# Design review: an antibody Fv against an OmpR/PhoB-type domain

The target is a bacterial OmpR/PhoB-type domain-containing protein.

Target sequence: MNGREVKLTRKEFDLLADLLRNRGRVQRRERLLQRVWGYEYPGETRTVDVHVRRLRKKLGPPADDWIETVVGVGYRVRAGD

Starting Fv, numbered sequentially along each chain: VH: QVQLVQSGAEVKKPGSSVKVSCKASGGTYNDLNFSWVRQAPGQGLEWMGWIISVFGKENYAQKFQGRVIITADESSNTAYMELNSLKSEDTAVYYCAKLVFPDDDSESSVFMLPIGIWGQGTMVTVSS VL: DIVLTQTPLSLPVSLGDQASISCRSSQSLVSSDGDTYLHWYLQKPGQSPKLLIYKGSNRFSGVPDRFSGSGSGTDFTLKISRVEAEDLGVYFCSQNPPNGPVTFGAGTKLELK

In silico complex, binder last:
């Protein structure tokens, strides 16, 4: 990161960690909801969108560019060189 | 909740190496963070190091630098701690552990989270 | 490395007594963001340590309200309002600084008189 400590909630961290574990591959909203919140979570896939927005805001530039929206599908953390 | 299960007890000779495994299972998510702490008989806790695999970061206590290797395997959700050049003073119970967010709603710096989940411990005895 | 000094090292009690355990840090444990990274653990005989108190004063899930933590900066206290048999064991304070080594106090053994 940019040398400052970034403070995250548990679900924000778990979502980021899941995207990083799968970097380079598009993760569908439904799969993210299932893996991070669990099979029995009653919320909708919009929960994923809200948490991605919070992550981008907290990470800030340039790190917020790492999380890409794949329109109509989900999210991806860019594979780095 | 995540549970940590460690490999069984080992008896080793001085100068040899030991590799302890720690498998994480359960819970809704496993982020592949692992810490290792040891405890000599009748003594206190001594931190050895941690790995946060998804960030590509690890940190070792200076005392163990060069003797300890901590790794994690994503495919099996398993961490390993290898301690080389064993001495009799390395006789201890070795714990793997995880940093946790202790509640769902508060924000925390990831690197300052408490250790909240501990394995059952692995006794390693180093004897002549 | 940050040194954590616990007192006393041994604390004999009767069941029902109040108990108080001190942890003093060689440096302030308040981060630049205002968080305190001092935590308390209980290790019962033959068991792994378990988290009791995090960030100085917060009880972890399932920890009875007879346990309380207080203090700030360098001086921290763990109190048990009425000791029960299940509370016996060794108490450790611990600190987790950013990118630095985790350290533990030497422990306080809570035992029956």
């Amino acid at each position: 990161m940019n040398g400052r400590e970034v403070k995250l909630t548990r679900k924000e961290f778990d979502l980021l960690a899941d995207l990083l574990r799968n970097r380079g591959r598009v993760q569908r909203r439904e799969r993210l909801l299932q893996r991070v919140w669990g099979y029995e979570y009653p919320g909708e896939t919009r929960t994923v969108d809200v948490h991605v927005r919070r992550l981008r805001k907290k990470l800030g530039p340039p790190a917020d560019d790492w999380i890409e929206t794949v329109v109509g599908v989900g999210y991806r953390v860019r594979a780095g060189d | 909740q995540v549970q940590l299960v460690q490999s069984g007890a080992e008896v080793k000779k001085p100068g040899s190496s030991v590799k302890v495994s720690c498998k994480a299972s359960g819970g809704t998510y496993n982020d592949l963070n692992f810490s290792w702490v040891r405890q000599a008989p009748g003594q206190g806790l001594e931190w050895m190091g941690w790995i946060i695999s998804v960030f590509g970061k690890e940190n070792y206590a200076q005392k163990f630098q060069g003797r300890v290797i901590i790794t994690a395997d994503e495919s099996s959700n398993t961490a390993y701690m290898e301690l080389n050049s064993l001495k009799s003073e390395d006789t201890a119970v070795y714990y793997c552990a995880k940093l946790v967010f202790p509640d769902d709603d508060s924000e925390s710096s990831v690197f300052m989270l408490p250790i909240g989940i501990w394995g059952q411990g692995t006794m390693v005895t180093v004897s002549s | 490395d940050i040194v954590l000094t616990q007192t006393p090292l041994s604390l004999p009690v009767s069941l029902g007594d109040q108990a108080s355990i001190s942890c003093r840090s060689s440096q302030s444990l308040v981060s630049s963001d205002g968080d305190t990274y001092l935590h308390w653990y209980l290790q019962k005989p033959g068991q792994s340590p378990k988290l009791l108190i995090y960030k100085g004063s917060n009880r972890f899930s399932g920890v009875p309200d007879r346990f309380s933590g207080s203090g700030s900066g360098t001086d921290f206290t763990l109190k048990i309002s009425r000791v029960e048999a299940e509370d016996l064991g060794v108490y450790f304070c611990s600190q987790n600084p950013p990118n630095g080594p985790v350290t533990f106090g030497a422990g306080t053994k809570l035992e029956l008189k």

All structures here, and all verdicts on whether a swap helps, harms or preserves binding, are computed rather than measured.

## 1. Heavy Lys57 and Val110

Swapping heavy lysine 57 to leucine and valine 110 to threonine appears detrimental to predicted binding. In the starting design, our first reference, Lys57 in CDR-H2 has no stable contact, while Val110 in CDR-H3 rests against target Phe13. The candidate cannot be placed reliably. A hydroxyl may suit that nonpolar ring poorly, but either swap could be responsible.

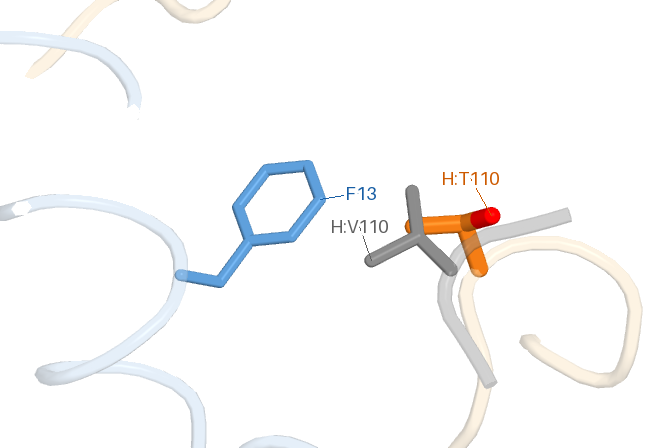
Heavy valine 110 to threonine beside target Phe13, with the old side chain gray, the new orange and the target blue. Dashes in these pictures mark polar contacts in a single prediction; a bond that most other predictions lack is treated as absent in the text.

## 2. Heavy Ser109 and Phe111

The candidate taking heavy serine 109 to alanine and phenylalanine 111 to methionine shows essentially unchanged predicted binding. In CDR-H3, alanine still touches target Glu5 but loses serine's hydrogen bond, and methionine gives up a marginal contact with the same residue. Neither interaction looks essential. The reference stands.

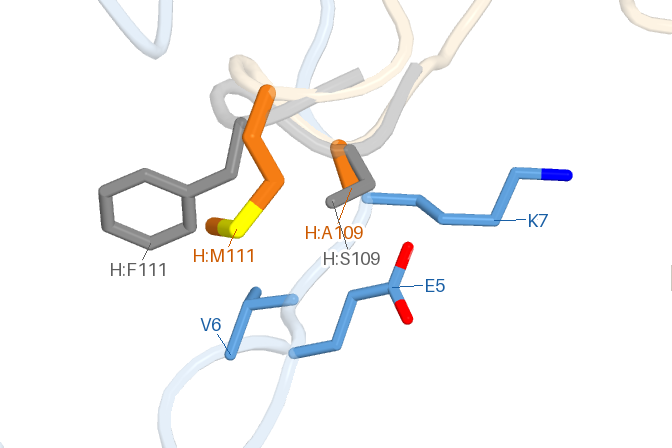
Heavy serine 109 to alanine and phenylalanine 111 to methionine, near target Glu5, Val6 and Lys7.

## 3. Heavy Phe55

I'd call heavy phenylalanine 55 to tyrosine a predicted loser for binding. Either CDR-H2 ring sits against target Phe13, Leu16 and Leu20, so the cost may come from bringing a hydroxyl into a hydrophobic patch. Contacts also shift in CDR-H1, where heavy Tyr29 loses its hydrogen bond to the backbone of target Asp18.

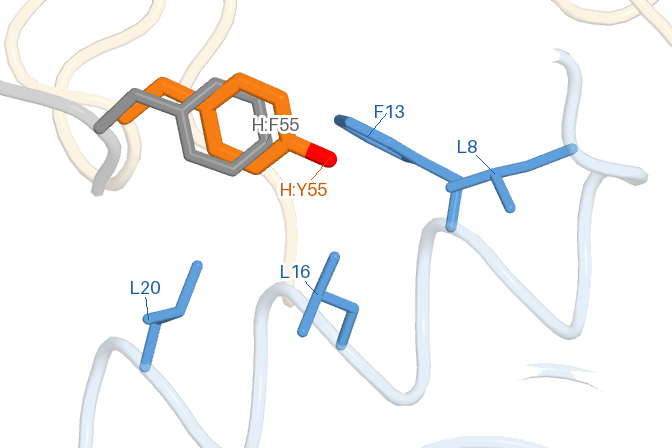
Heavy phenylalanine 55 to tyrosine, with target Leu8, Phe13, Leu16 and Leu20.

## 4. Heavy Ser108

Consider heavy serine 108 to tyrosine, which is predicted to improve binding. This CDR-H3 position makes the same backbone-to-backbone hydrogen bond with target Leu8 either way, so its own contacts do not explain the gain. The effect may be indirect: heavy Asn33 now reaches target Phe13, and heavy Val54 reaches Phe13 and Leu20. This candidate becomes the reference.

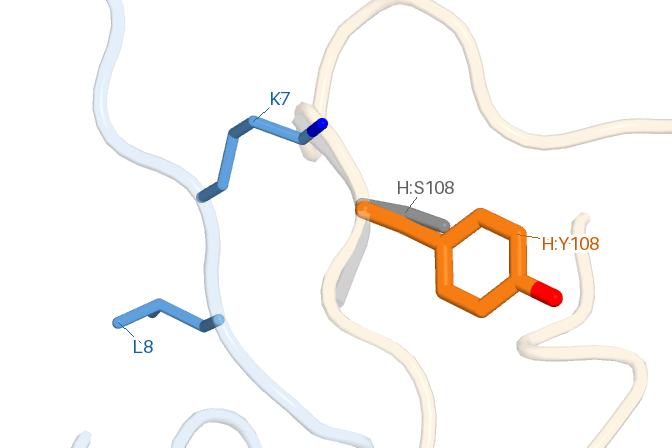
Heavy serine 108 to tyrosine, beside target Lys7 and Leu8.

## 5. Heavy Phe101

Swapping heavy phenylalanine 101 to aspartate appears severely detrimental to predicted binding. This CDR-H3 residue lies against target Thr9, Arg10 and Phe13, and its backbone hydrogen-bonds to Arg10. With aspartate, no trustworthy complex emerges. A small carboxylate probably cannot replace the ring's broad surface, even with an arginine nearby.

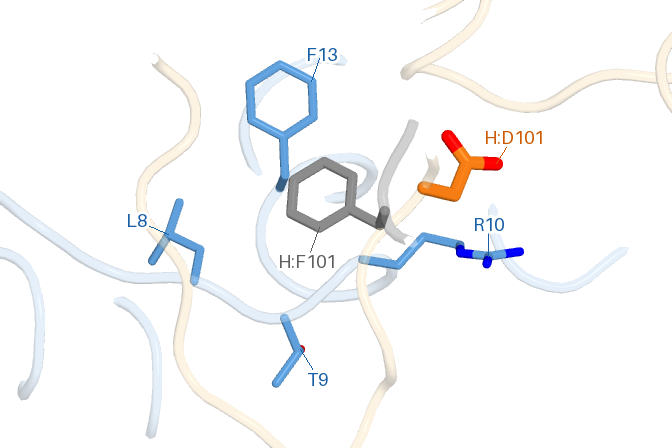
Heavy phenylalanine 101 to aspartate, overlaid on the reference pose with target Leu8, Thr9, Arg10 and Phe13.

## 6. Heavy Glu107

The heavy glutamate 107 to aspartate candidate shows about the same computed binding. The shorter CDR-H3 acid loses contact with target Leu8 and sits near the like-charged Glu12, but still touches Lys7 and forms the salt bridge to Lys58. Charge may matter more than reach here. The swap is not kept.

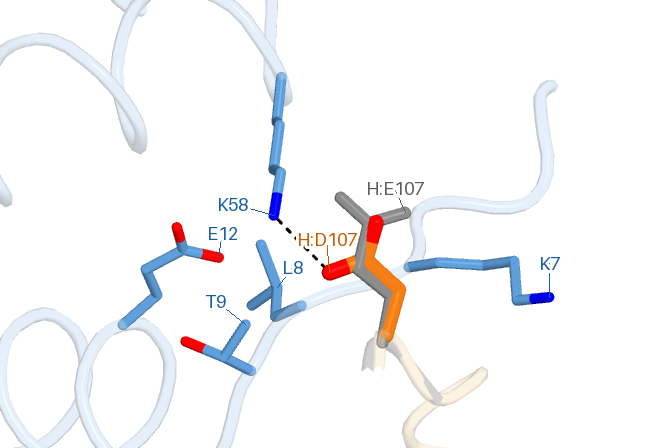
Heavy glutamate 107 to aspartate, among target Lys7, Leu8, Glu12 and Lys58.

## 7. Heavy Val54 and Asp105

I'd call heavy valine 54 to isoleucine with aspartate 105 to glutamate neutral for predicted binding. In CDR-H2, isoleucine covers target Phe13, Ala17 and Leu20 as valine does, while either acid in CDR-H3 only grazes Thr9. The extra carbons seem to find little to do, and the reference stands.

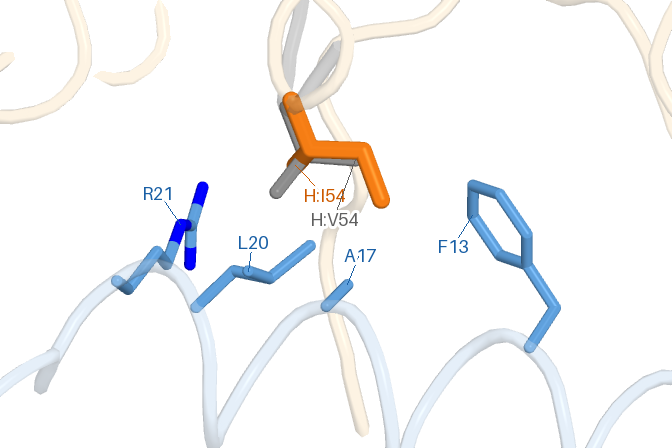
Heavy valine 54 to isoleucine, with target Phe13, Ala17, Leu20 and Arg21.

## 8. Heavy Phe55

Consider heavy phenylalanine 55 to methionine, which leaves modelled binding about where it is. The reference ring touches target Met1, Phe13, Leu16 and Leu20, whereas methionine retains only Met1. The contacts do not explain why this costs so little, though methionine, unlike tyrosine, adds no hydroxyl. Phenylalanine stays.

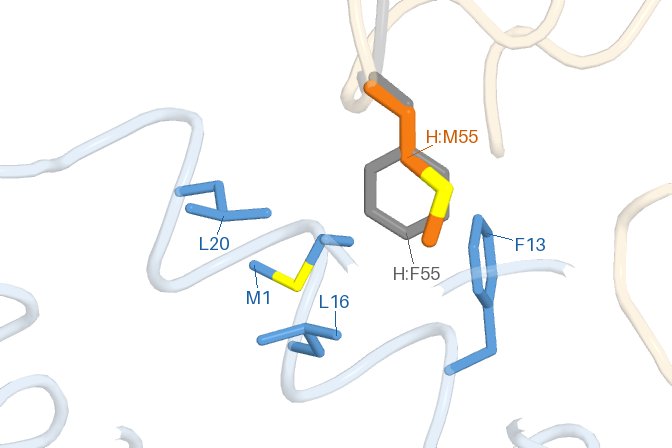
Heavy phenylalanine 55 to methionine, with target Met1, Phe13, Leu16 and Leu20.

## 9. Heavy Phe101 and Ser106

Swapping heavy phenylalanine 101 to threonine and serine 106 to tyrosine appears highly detrimental to computed binding. Threonine hydrogen-bonds to target Arg10 but forfeits the ring's packing against Thr9, Arg10 and Phe13. Heavy position 106, also in CDR-H3, remains peripheral. Lost packing is the likelier cause, although the swaps are not tested separately.

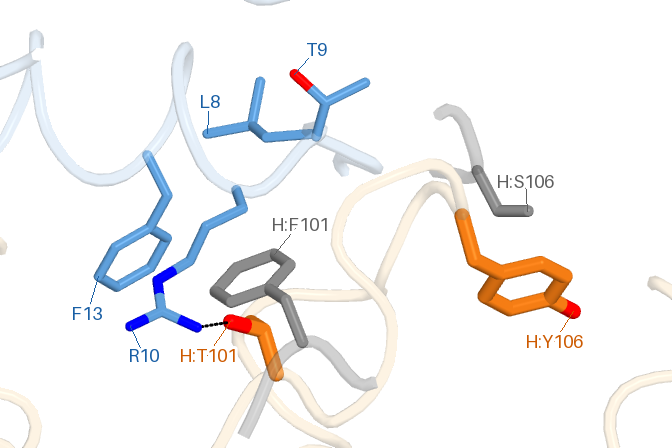
Heavy phenylalanine 101 to threonine and serine 106 to tyrosine, near target Leu8, Thr9, Arg10 and Phe13.

## 10. Heavy Tyr29 and Asp103

The candidate taking heavy tyrosine 29 to phenylalanine and aspartate 103 to glutamate shows little change in predicted binding. Phenylalanine stays against target Asp14 and Asp18 and adds Ala17, but loses the hydrogen bonds to Asp18, suggesting that these are dispensable. The CDR-H3 acid gives up only a faint contact with target Arg10. Neither swap is kept.

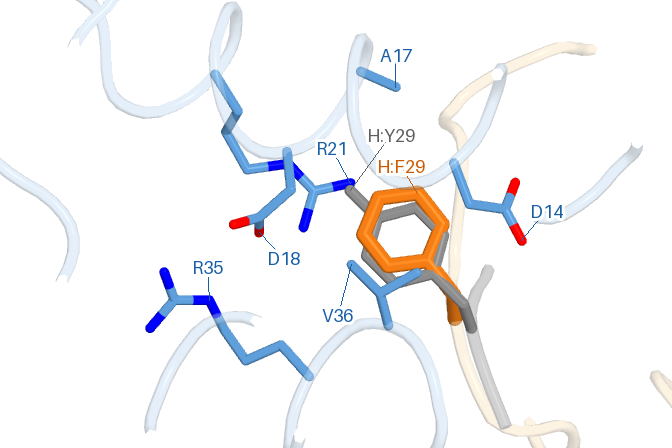
Heavy tyrosine 29 to phenylalanine, with target residues including Asp14, Ala17, Asp18 and Arg21.

## 11. Heavy Phe101 and Asp104

I'd call heavy phenylalanine 101 to glutamine with aspartate 104 to tyrosine a predicted loser by a wide margin. The pair removes two CDR-H3 partners of target Arg10: the ring that lies against it and the acid that forms its salt bridge. That may explain the drop, but the new pose is too uncertain to interpret.

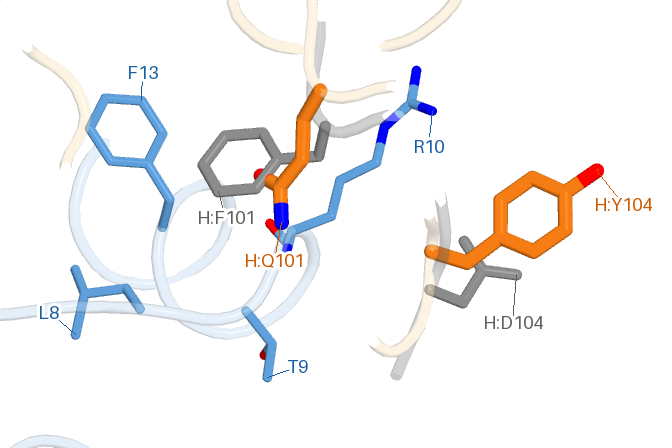
Heavy phenylalanine 101 to glutamine and aspartate 104 to tyrosine, with target Leu8, Thr9, Arg10 and Phe13.

## 12. Heavy Tyr29 and Tyr108

Consider heavy tyrosine 29 to leucine with tyrosine 108 to arginine, which greatly worsens predicted binding. Leucine leaves target Asp14 and Asp18, and its backbone bonds to Arg21 instead. Heavy Arg108 keeps the backbone bond to target Leu8, but heavy Asn33 and Val54 lose their hold on target Phe13. Either missing ring could account for the result.

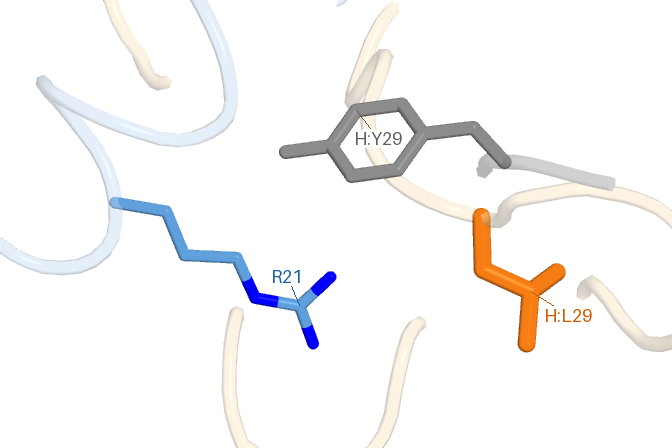
Heavy tyrosine 29 to leucine near target Arg21, with the reference binder overlaid on the new pose.

## 13. Heavy Asp103 and Ser106

Swapping heavy aspartate 103 to histidine and serine 106 to threonine appears inconsequential for predicted binding. Histidine drops a glancing contact with target Arg10, and threonine skims Leu8 and Thr9 as serine does. Both positions seem too peripheral for these swaps to matter. The reference stands.

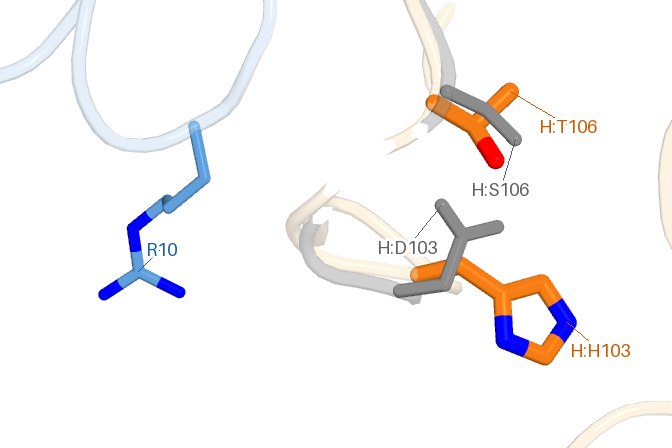
Heavy aspartate 103 to histidine and serine 106 to threonine, near target Arg10.

## 14. Heavy Phe101 and Ser109

The candidate taking heavy phenylalanine 101 to tyrosine and serine 109 to tyrosine shows improved predicted binding. Heavy Tyr101 preserves the contacts with target Thr9, Arg10 and Phe13. Heavy Tyr109 trades a hydrogen bond to target Glu5 for broader contact along Glu5, Val6 and Lys7, and heavy Phe55 and Val110 now reach target Arg4. Wider coverage of this loop may explain the gain, though neither swap is isolated. Both enter the reference.

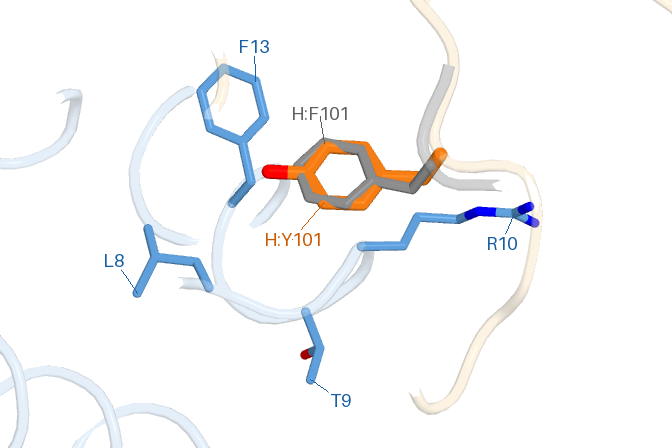
Heavy phenylalanine 101 to tyrosine, with target Leu8, Thr9, Arg10 and Phe13.

## 15. Heavy Asn30 and Pro102

I'd call heavy asparagine 30 to glutamate with proline 102 to tryptophan a major loser for modelled binding. In the reference, Asn30 in CDR-H1 makes a backbone hydrogen bond to target Arg21, while Pro102 in CDR-H3 only brushes target Arg10. The candidate has no dependable pose, so contacts offer no explanation. Removing proline might unsettle the loop.

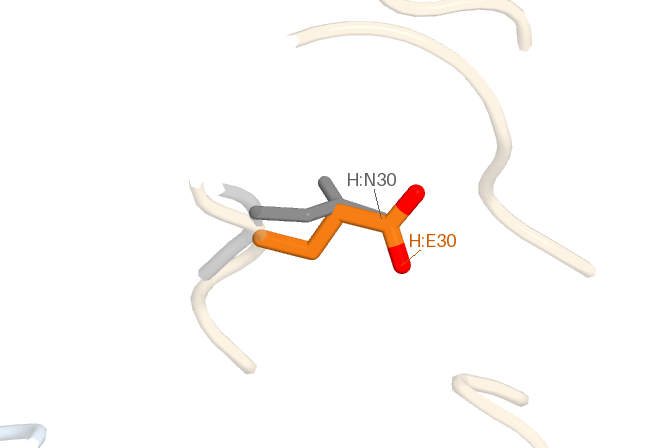
Heavy asparagine 30 to glutamate, with no target residue close enough to draw.

## 16. Heavy Pro102 and Val110

Consider heavy proline 102 to tyrosine with valine 110 to proline, which is expected to worsen binding. Tyrosine makes the same slight contact with target Arg10. The new proline keeps target Phe13 but exchanges Arg4 for Gly3 and Leu8, and heavy Phe55 loses target Gly3 and Arg4. Because proline restricts the backbone, relocating it may reshape CDR-H3 unfavorably.

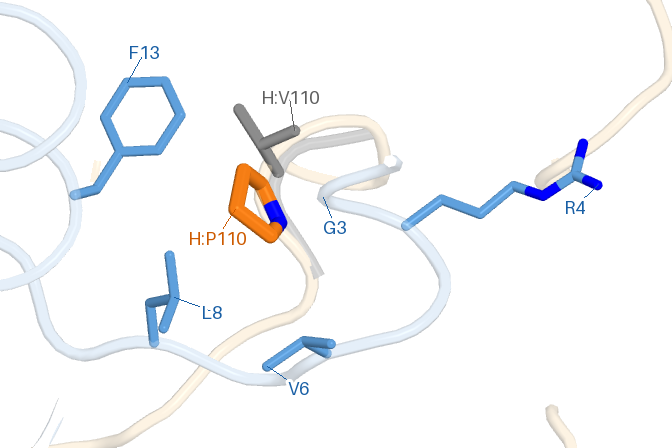
Heavy valine 110 to proline, among target Gly3, Arg4, Val6, Leu8 and Phe13.

## 17. Heavy Glu107 and Val110

Swapping heavy glutamate 107 to tryptophan and valine 110 to glutamate appears strongly detrimental to predicted binding. The first removes the acid paired with target Lys58, and the second puts a charge where valine meets target Arg4 and Phe13. No convincing pose results. Both the lost salt bridge and a charge beside a nonpolar ring are plausible costs.

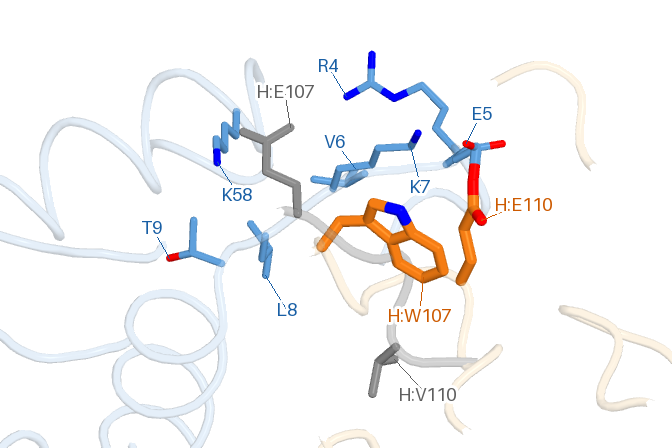
Heavy glutamate 107 to tryptophan and valine 110 to glutamate, with target Arg4 through Thr9 and Lys58.

## 18. Heavy Tyr29 and Tyr109

The candidate taking heavy tyrosine 29 to asparagine and tyrosine 109 to glutamine shows reduced computed binding. Asparagine abandons target Asp14, Ala17 and Asp18 for a backbone bond to Arg21, although heavy Asn30 takes over some of those contacts. Glutamine only skims target Glu5, Val6 and Lys7. Lost aromatic surface at either site could be responsible.

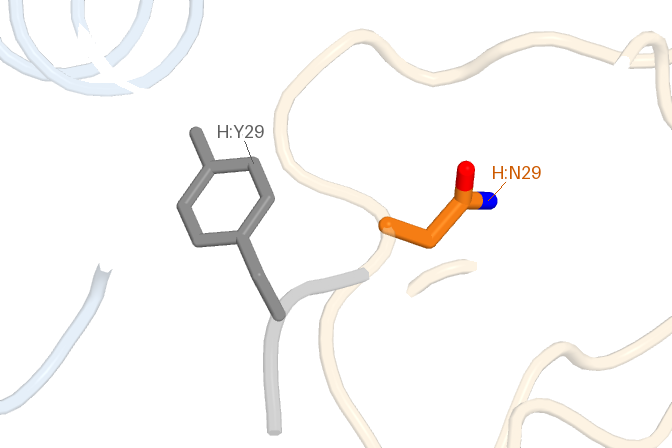
Heavy tyrosine 29 to asparagine, with the reference binder overlaid on the new pose and no target residue near enough to draw.

## The resulting design and what the target favors

Candidate 14 is the best overall, carrying heavy phenylalanine 101, serine 108 and serine 109 each swapped to tyrosine. Its predicted binding is far better than the starting design's, and its interface is modelled with moderate confidence.

Final Fv: VH: QVQLVQSGAEVKKPGSSVKVSCKASGGTYNDLNFSWVRQAPGQGLEWMGWIISVFGKENYAQKFQGRVIITADESSNTAYMELNSLKSEDTAVYYCAKLVYPDDDSEYYVFMLPIGIWGQGTMVTVSS VL: DIVLTQTPLSLPVSLGDQASISCRSSQSLVSSDGDTYLHWYLQKPGQSPKLLIYKGSNRFSGVPDRFSGSGSGTDFTLKISRVEAEDLGVYFCSQNPPNGPVTFGAGTKLELK

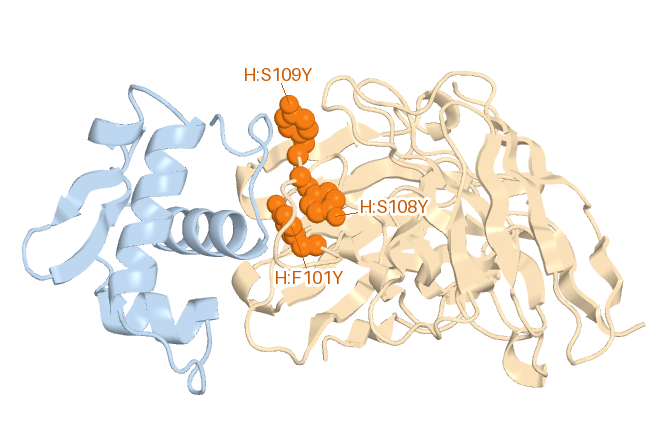
The final complex, with the target pale blue, the binder pale orange and side chains that differ from the start as orange spheres.

The predictions favor an aromatic ring at heavy 101, against target Thr9, Arg10 and Phe13. Along the target loop from Glu5 to Leu8, they favor tyrosine at heavy 108 and probably at 109. Paired swaps also point to tyrosine or phenylalanine at heavy 29, facing target Asp14 and Asp18. Around target Phe13, nonpolar side chains fare best: valine or isoleucine at heavy 54, phenylalanine or methionine at 55, and valine at 110.

The best models also pair acids with the target's basic residues: heavy Asp104 with Arg10, glutamate or aspartate at heavy 107 with Lys58, and the untested light Asp33 and Asp35 with Lys7.

The predictions disfavor nonaromatic polar residues at heavy 101 and tyrosine at heavy 55. Replacing heavy Asn30, Pro102 or Val110, or removing the charge at heavy 104 or 107, also looks risky, though that evidence comes entirely from paired swaps.